# Side-chain replacements in a minibinder for a Dictyostelium phosphatase

The starting design was a 92-residue minibinder, modelled with its β-strands lying across helices and a loop of its target, the tyrosine-protein phosphatase domain of MAP kinase phosphatase with leucine-rich repeats protein 2 from Dictyostelium discoideum. All structures and outcomes here were computed, and none was confirmed by experiment.

Target sequence: VPDLIIDKLYLGCRECAMNKSWLKDNNVTHILTVANFKPLYPDLFKYLIINIEDVDEANIYQHFKEMNAFIDEGREKGGVLIHCRAGVSRSASATMAFIMMKNSLKFQEAFDITIKGRPRIYPNIGFINQLKKFEKDLFK

Starting binder: MKLEIMKFVSFYKGEKFGFLFIFDDEEGLLFGVFMEDIEHFEKFVSLLMEKLEGVKSKEEFYEAVRKVFEENPEFLEYVEPDDLLRLRKLLN

Here is the predicted structure of the unmutated complex.
């Protein structure tokens, strides 16, 4: 079951993205997939696919602005599911970047919000570094 | 060197867990750890902060981390397994 992180924003795993009825019942309109998965229900939901692996050297930073715009659009129209395979690293990082930008919050506060909603998150070290870089961009 | 220290506590399956991240303003993340027992986590953080007083270099920083684990080897039992691999590389 997807975890609600902030209003109209859900974080989950691949299985969460497969549960069509739950997504419809909760007014999800947009699905952000941070993995190499094809859209399962392209007639029902708007998709953005960011194909990166969950490894320290993958560049997630270059995608933050595009992902943030997609998440913003989805929250305006209904709701957004952000997911990857396990829902602990790639999608968690995308969620944190959005919270930092949208709510003008620093890394620590965004991490606190995200882990409170989904306690199992643990972004890889490379993504942690990239989120801190993004923080510097936002608060310069 | 300017250190930024971030500490988090979370609940999972009825237990508290601790995350510690230490960043340098030029190097980025120097050290990160997830510990499964909040009591040992708090003790670890306290001892590490004491060792970090007056630290001016990355070499001194990692020496301080090594000393905490050398003097208190029981902390290794509470470190998340994925972090143990990174920690071993860091310590040697």
């Amino acid at each position: 079951v997807p975890d609600l992180i902030i209003d109209k924003l859900y974080l989950g795993c691949r299985e969460c993205a497969m549960n069509k009825s739950w997504l419809k019942d909760n007014n999800v309109t947009h699905i952000l997939t941070v993995a190499n998965f094809k859209p399962l229900y392209p007639d029902l939901f708007k998709y953005l696919i960011i194909n990166i692996e969950d490894v320290d050297e993958a560049n997630i930073y270059q995608h933050f602005k595009e992902m943030n715009a997609f998440i913003d659009e989805g929250r305006e129209k209904g709701g957004v599911l952000i997911h990857c395979r396990a829902g602990v690293s790639r999608s968690a990082s995308a969620t944190m970047a959005f919270i930092m930008m949208k709510n003008s919050l620093k890394f620590q506060e965004a991490f606190d919000i995200t882990i409170k909603g989904r306690p199992r998150i643990y972004p890889n070290i490379g993504f942690i570094n990239q989120l801190k870089k993004f923080e510097k961009d936002l608060f310069k | 060197m300017k250190l930024e220290i971030m500490k988090f506590v979370s609940f999972y399956k009825g237990e508290k867990f601790g995350f510690l991240f230490i960043f340098d303003d030029e190097e980025g993340l120097l050290f990160g750890v997830f510990m499964e027992d909040i009591e040992h986590f708090e003790k670890f953080v306290s001892l590490l902060m004491e060792k970090l007083e007056g630290v001016k270099s990355k070499e001194e920083f990692y020496e301080a981390v090594r000393k905490v684990f050398e003097e208190n080897p029981e902390f290794l039992e509470y470190v998340e397994p994925d972090d143990l691999l990174r920690l071993r590389k860091l310590l040697n």

The binder's Met6, Phe8, Phe19, Phe21 and Phe23 covered a hydrophobic patch formed by target Phe107, Phe111, Ile115 and Ile128. On one side, binder Tyr12, Phe34 and Asp83 met the target loop running from Pro119 to Tyr122. On the other, binder Glu4 formed a salt bridge with target Lys132.

Each step made replacements in the reference, the best design up to that point, and was compared with it.

## 1. Asp25Ser

Asp25Ser left predicted binding about the same and was not kept. In its binder loop, Asp25 had made a backbone hydrogen bond to target Lys136, whereas serine only grazed that residue. This peripheral bond probably contributed little.

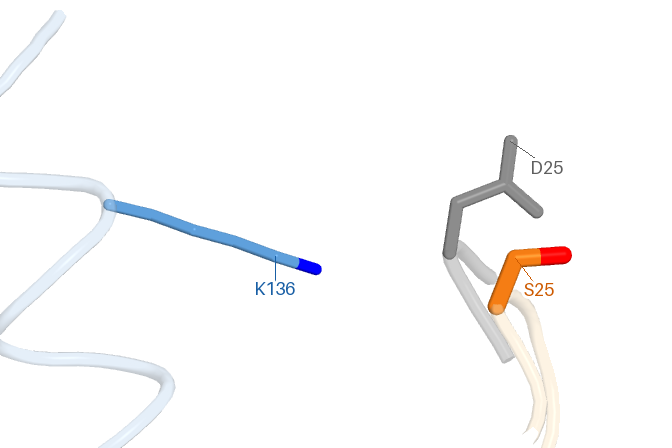
Asp25Ser beside target Lys136, with the old side chain in gray, the new one in orange and the target in blue. Each close-up shows one of several predicted models, with close polar atoms joined by dashes; the discussion ignores those that don't recur across predictions.

## 2. Glu4Asp + Lys7Phe

The calculation disfavored Glu4Asp + Lys7Phe, so the start remained the reference. On the binder's first strand, Glu4 had paired with target Lys132, and the Lys7 backbone had hydrogen-bonded to target Gln108. The variant could not be placed reliably. A shorter acid might fall short of the lysine, but either replacement could have been responsible.

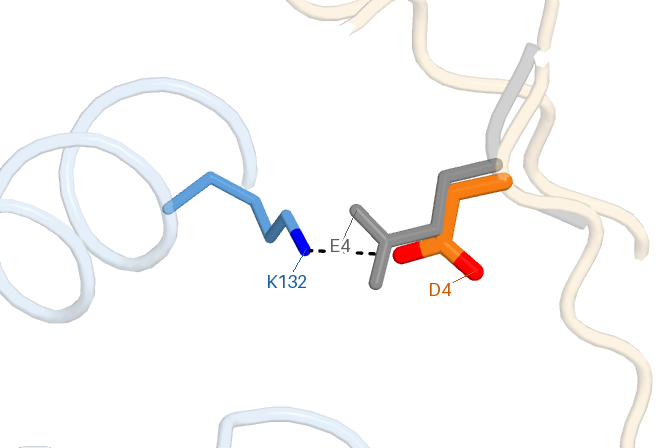
Glu4Asp near target Lys132.

## 3. Phe19Val

Phe19Val was predicted to strengthen binding greatly and became the reference. From the second strand, phenylalanine had touched target Phe111, Ile115 and Tyr122, while valine reached only Phe111.

Its neighbors gained, however: binder Ser10 hydrogen-bonded to the backbone of target Ile115, and binder Phe17 settled against target Ile115 and Pro119. Binder Glu4 also lost its close approach to the like-charged target Glu135, although some first-strand packing disappeared. The smaller, strand-friendly valine may have let the sheet seat better.

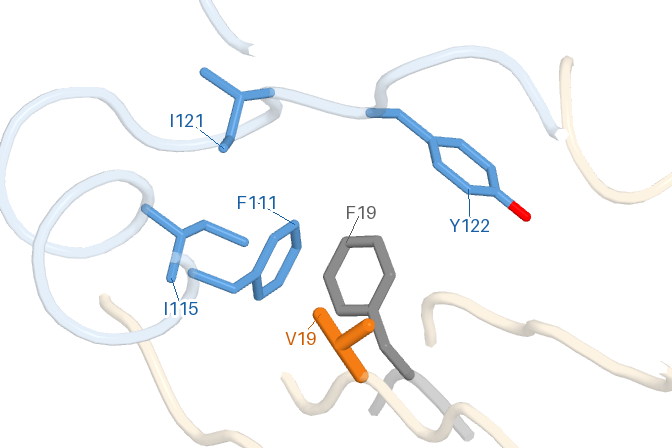
Phe19Val among target Phe111, Ile115, Ile121 and Tyr122.

## 4. Ser10Pro + Phe11Met

Ser10Pro + Phe11Met was strongly disfavored by the calculation and was discarded. Binder Ser10 had packed against and hydrogen-bonded to target Ile115, while Phe11 had only brushed target Pro119. No dependable binding arrangement emerged for the variant. Proline lacks both a hydroxyl and a backbone NH and could disrupt the first strand, though its effect was not isolated.

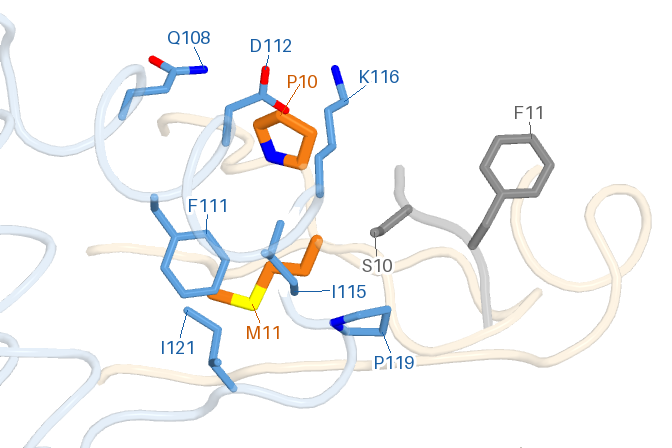
Ser10Pro + Phe11Met laid onto the earlier pose, with target residues including Ile115 and Pro119.

## 5. Glu80Asp + Asp82Lys

With Glu80Asp + Asp82Lys, predicted binding strengthened, and both replacements were carried forward. The shorter acid at binder loop position 80 preserved the salt bridge to target Arg120. In the binder's fourth helix, Asp82 had lacked a lasting partner, but lysine lay against target Tyr122. Its long methylene chain suits an aromatic ring, which may explain the gain, although the credit belongs to the pair.

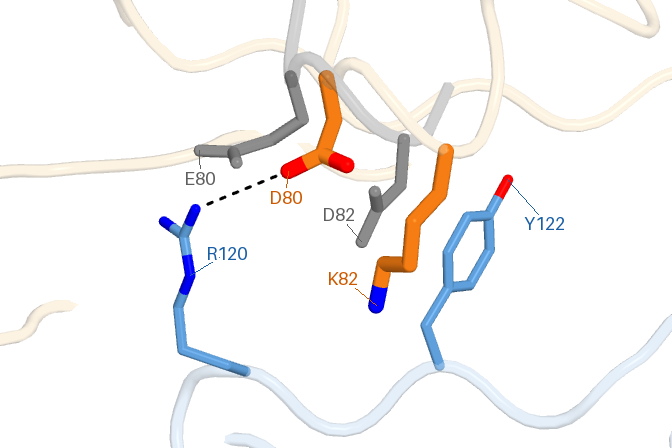
Glu80Asp + Asp82Lys with target Arg120 and Tyr122.

## 6. Met6Tyr

Met6Tyr was predicted to weaken binding sharply, leaving the reference unchanged. The first-strand methionine had rested on target Phe107 and Gln108. Tyrosine kept these partners and added packing and a hydrogen bond with target Lys132.

Elsewhere, binder Phe8 regained target Phe107, but binder Val19, Phe23 and Lys82 lost target Phe111, Phe107 and Tyr122, respectively. The rigid ring may have fitted less well than flexible methionine.

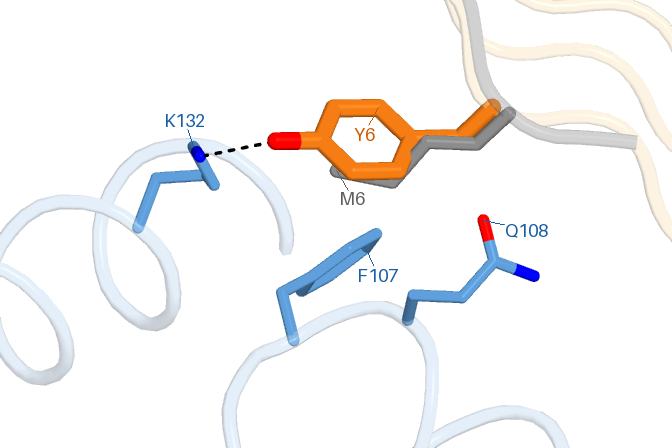
Met6Tyr against target Phe107, Gln108 and Lys132.

## 7. Phe34Tyr

The calculation favored Phe34Tyr, which joined the reference. On the third strand, phenylalanine had contacted target Ile115 and Tyr122. Tyrosine gave up Ile115, stayed against Tyr122 and hydrogen-bonded to the backbone of target Ile121. The added hydroxyl probably helped by satisfying a polar group in the target loop while the ring continued to pack.

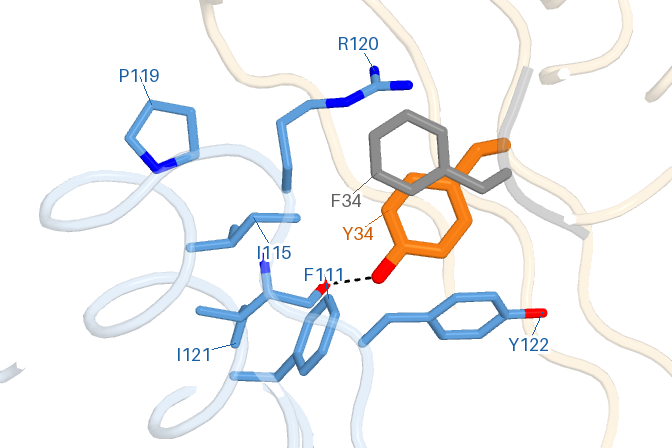
Phe34Tyr with target Phe111, Ile115 and the loop from Pro119 to Tyr122.

## 8. Phe17Tyr + Phe21Gly

Phe17Tyr + Phe21Gly caused a large drop in predicted binding and was dropped. Both positions lie on the second strand. Glycine abandoned the contacts of Phe21 with target Phe107, Phe111 and Ile128, while position 17 traded target Ile115, Pro119 and Arg120 for Tyr122.

The binder shifted, and its Ser10 lost the hydrogen bond to target Ile115. Removing a central ring plausibly unseated the sheet, but the tyrosine may have contributed too.

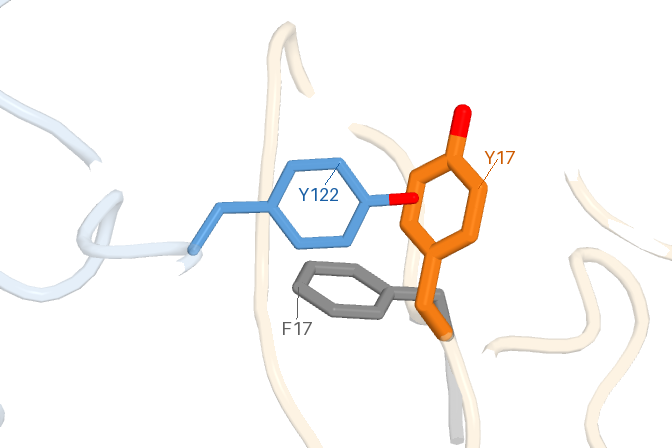
Phe17Tyr near target Tyr122, with the old binder laid onto the new pose.

## 9. Met6Tyr with Tyr34 present

Met6Tyr, now made in the reference carrying Tyr34, was again strongly disfavored and set aside. As before, the ring touched target Phe107, Gln108 and Lys132 and hydrogen-bonded to the lysine. This time no losses appeared elsewhere, so those in step 6 cannot be the general explanation. The contacts alone did not account for the penalty.

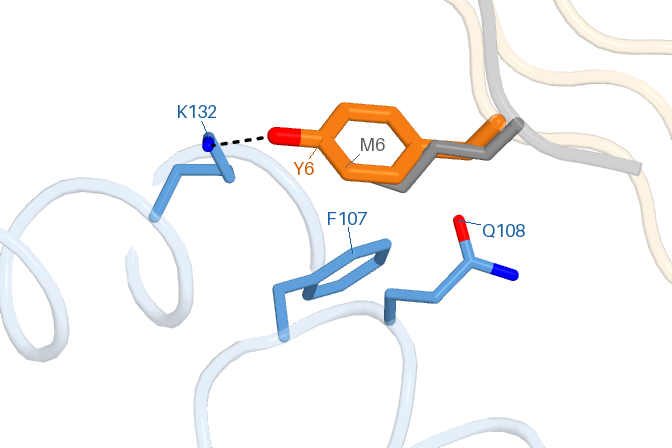
Met6Tyr beside target Phe107, Gln108 and Lys132.

## 10. Tyr34Pro

Predicted binding weakened greatly with Tyr34Pro, so tyrosine stayed. Proline still touched target Tyr122 but made no hydrogen bond to target Ile121. Binder Tyr12 and Lys82 lost their hold on target Arg120 and Tyr122, respectively, and new contacts from binder Glu15, Val19 and Phe21 did not compensate. Proline likely strained the strand as well as removing the hydroxyl.

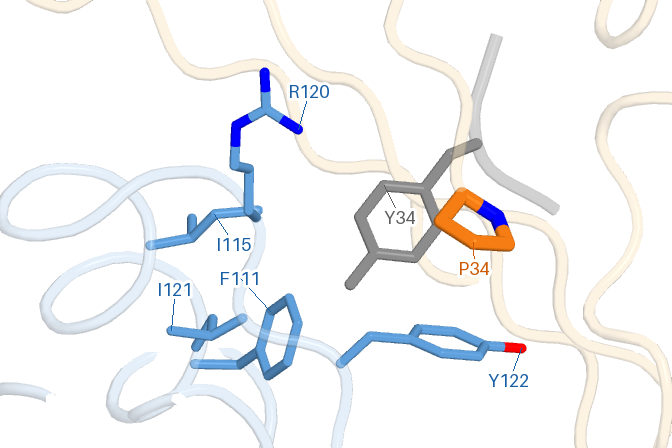
Tyr34Pro with target Phe111, Ile115, Arg120, Ile121 and Tyr122.

## 11. Phe23Val

Phe23Val was heavily disfavored by the calculation and was not retained. This second-strand ring had spanned target Phe107, Ile128 and Lys132, whereas valine scarcely reached Lys132. Binder Asp25 regained its backbone bond to target Lys136, apparently a poor trade for the hydrophobic contact. The exchange favored at position 19 thus had the opposite effect farther along the same strand.

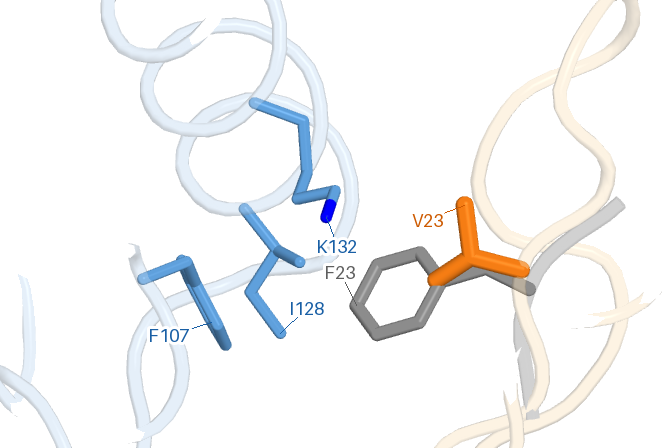
Phe23Val facing target Phe107, Ile128 and Lys132.

## 12. Tyr12Trp

Tyr12Trp made no appreciable difference to predicted binding, and the reference kept tyrosine. From the first strand, either ring lay against target Pro119 and Arg120. This suggests that a flat aromatic face mattered more here than its exact size.

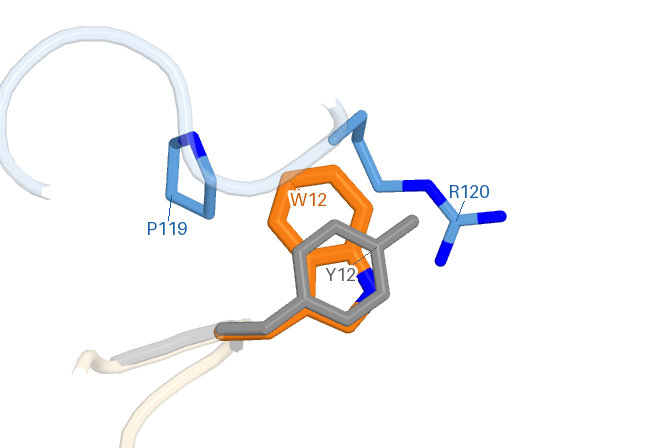
Tyr12Trp alongside target Pro119 and Arg120.

## 13. Phe17Tyr + Glu36Lys

The pair Phe17Tyr + Glu36Lys was predicted to weaken binding substantially and was rejected. Binder Phe17 had covered target Ile115, Pro119 and Arg120, and Glu36, in a binder loop, had formed a salt bridge with that arginine. Neither new residue maintained contact with the target. Charge repulsion and a poorly accommodated hydroxyl are both plausible causes, and this step could not separate them.

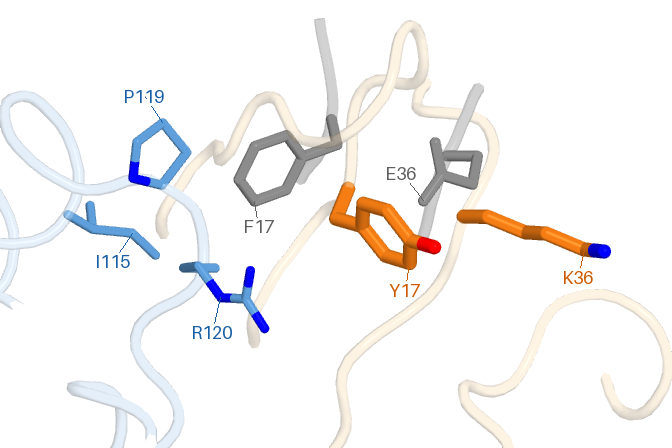
Phe17Tyr + Glu36Lys near target Ile115, Pro119 and Arg120.

## 14. Tyr12Lys

The calculation strongly disfavored Tyr12Lys, and the reference stood. Tyrosine had leaned on target Pro119 and Arg120, but with lysine the binder's placement became uncertain. Since tryptophan was tolerated, a reasonable inference is that the site needs a ring, and that a positive charge suits the nearby arginine poorly.

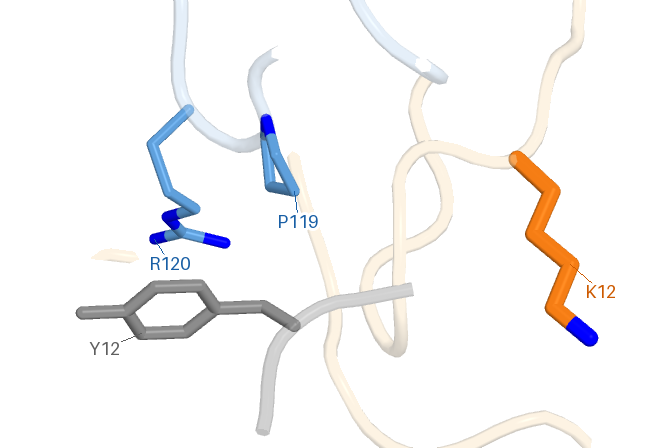
Tyr12Lys laid onto the earlier pose, beside target Pro119 and Arg120.

## 15. Met6Phe

Met6Phe gave much weaker predicted binding, so methionine remained. Like tyrosine, phenylalanine kept target Phe107 and Gln108 and extended to Lys132. Because it has no hydroxyl, the shared bulky ring is the likelier problem, though the contacts did not reveal why.

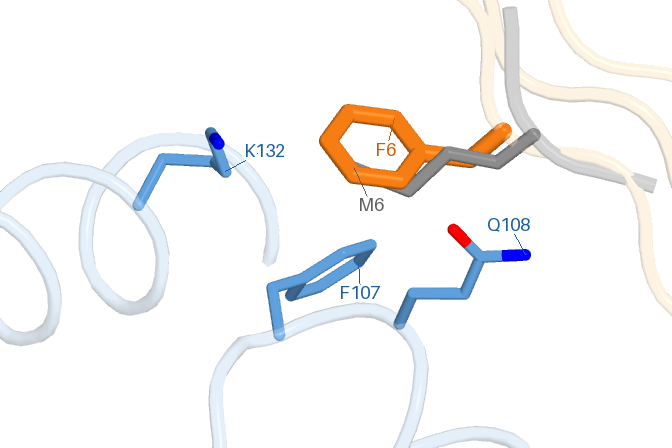
Met6Phe against target Phe107, Gln108 and Lys132.

## 16. Phe17Ile

Phe17Ile was strongly disfavored by the calculation and was not adopted. Isoleucine sustained none of the ring's contacts with target Ile115, Pro119 and Arg120. Binder Ser10 switched its hydrogen bond from the backbone of target Ile115 to that of Pro119, and binder Val19 lost target Phe111. Hydrophobicity alone seemed insufficient without phenylalanine's shape and reach.

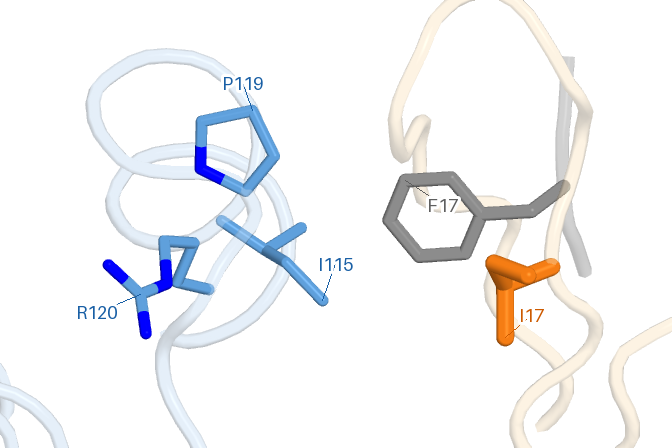
Phe17Ile near target Ile115, Pro119 and Arg120.

## The final design

The best design was the reference from step 7, carrying Phe19Val + Phe34Tyr + Glu80Asp + Asp82Lys. It was predicted to bind far better than the start, with a confidently modelled interface.

Final binder: MKLEIMKFVSFYKGEKFGVLFIFDDEEGLLFGVYMEDIEHFEKFVSLLMEKLEGVKSKEEFYEAVRKVFEENPEFLEYVDPKDLLRLRKLLN

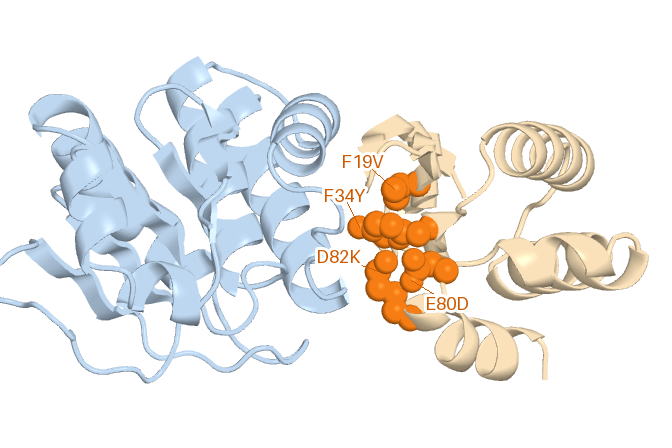
The final complex, with the target in pale blue, the binder in pale orange and side chains that differ from the start as orange spheres.

## What this target wants from a binder

Over the target's Phe107, Phe111 and Ile128, the predictions favor a hydrophobic sheet with carefully matched side-chain sizes. That means rings at binder positions 21 and 23, a compact valine at 19 and flexible methionine at 6. Binder Phe8 also covers this surface, although it was never varied.

Around the target loop from Pro119 to Tyr122, they favor an aromatic residue at binder position 12, phenylalanine at 17 and a tyrosine at 34 that bonds to the target backbone. The best model also has binder Ser10 bonded to target Ile115, acids at 36 and 80 facing target Arg120, and Lys82 against target Tyr122, though these positions were changed only in paired replacements.

The predictions argue against rings at binder positions 6 and 19, smaller branched residues at 17 and 23, proline in the contacting strands, and lysine at 12 or possibly 36, close to target Arg120.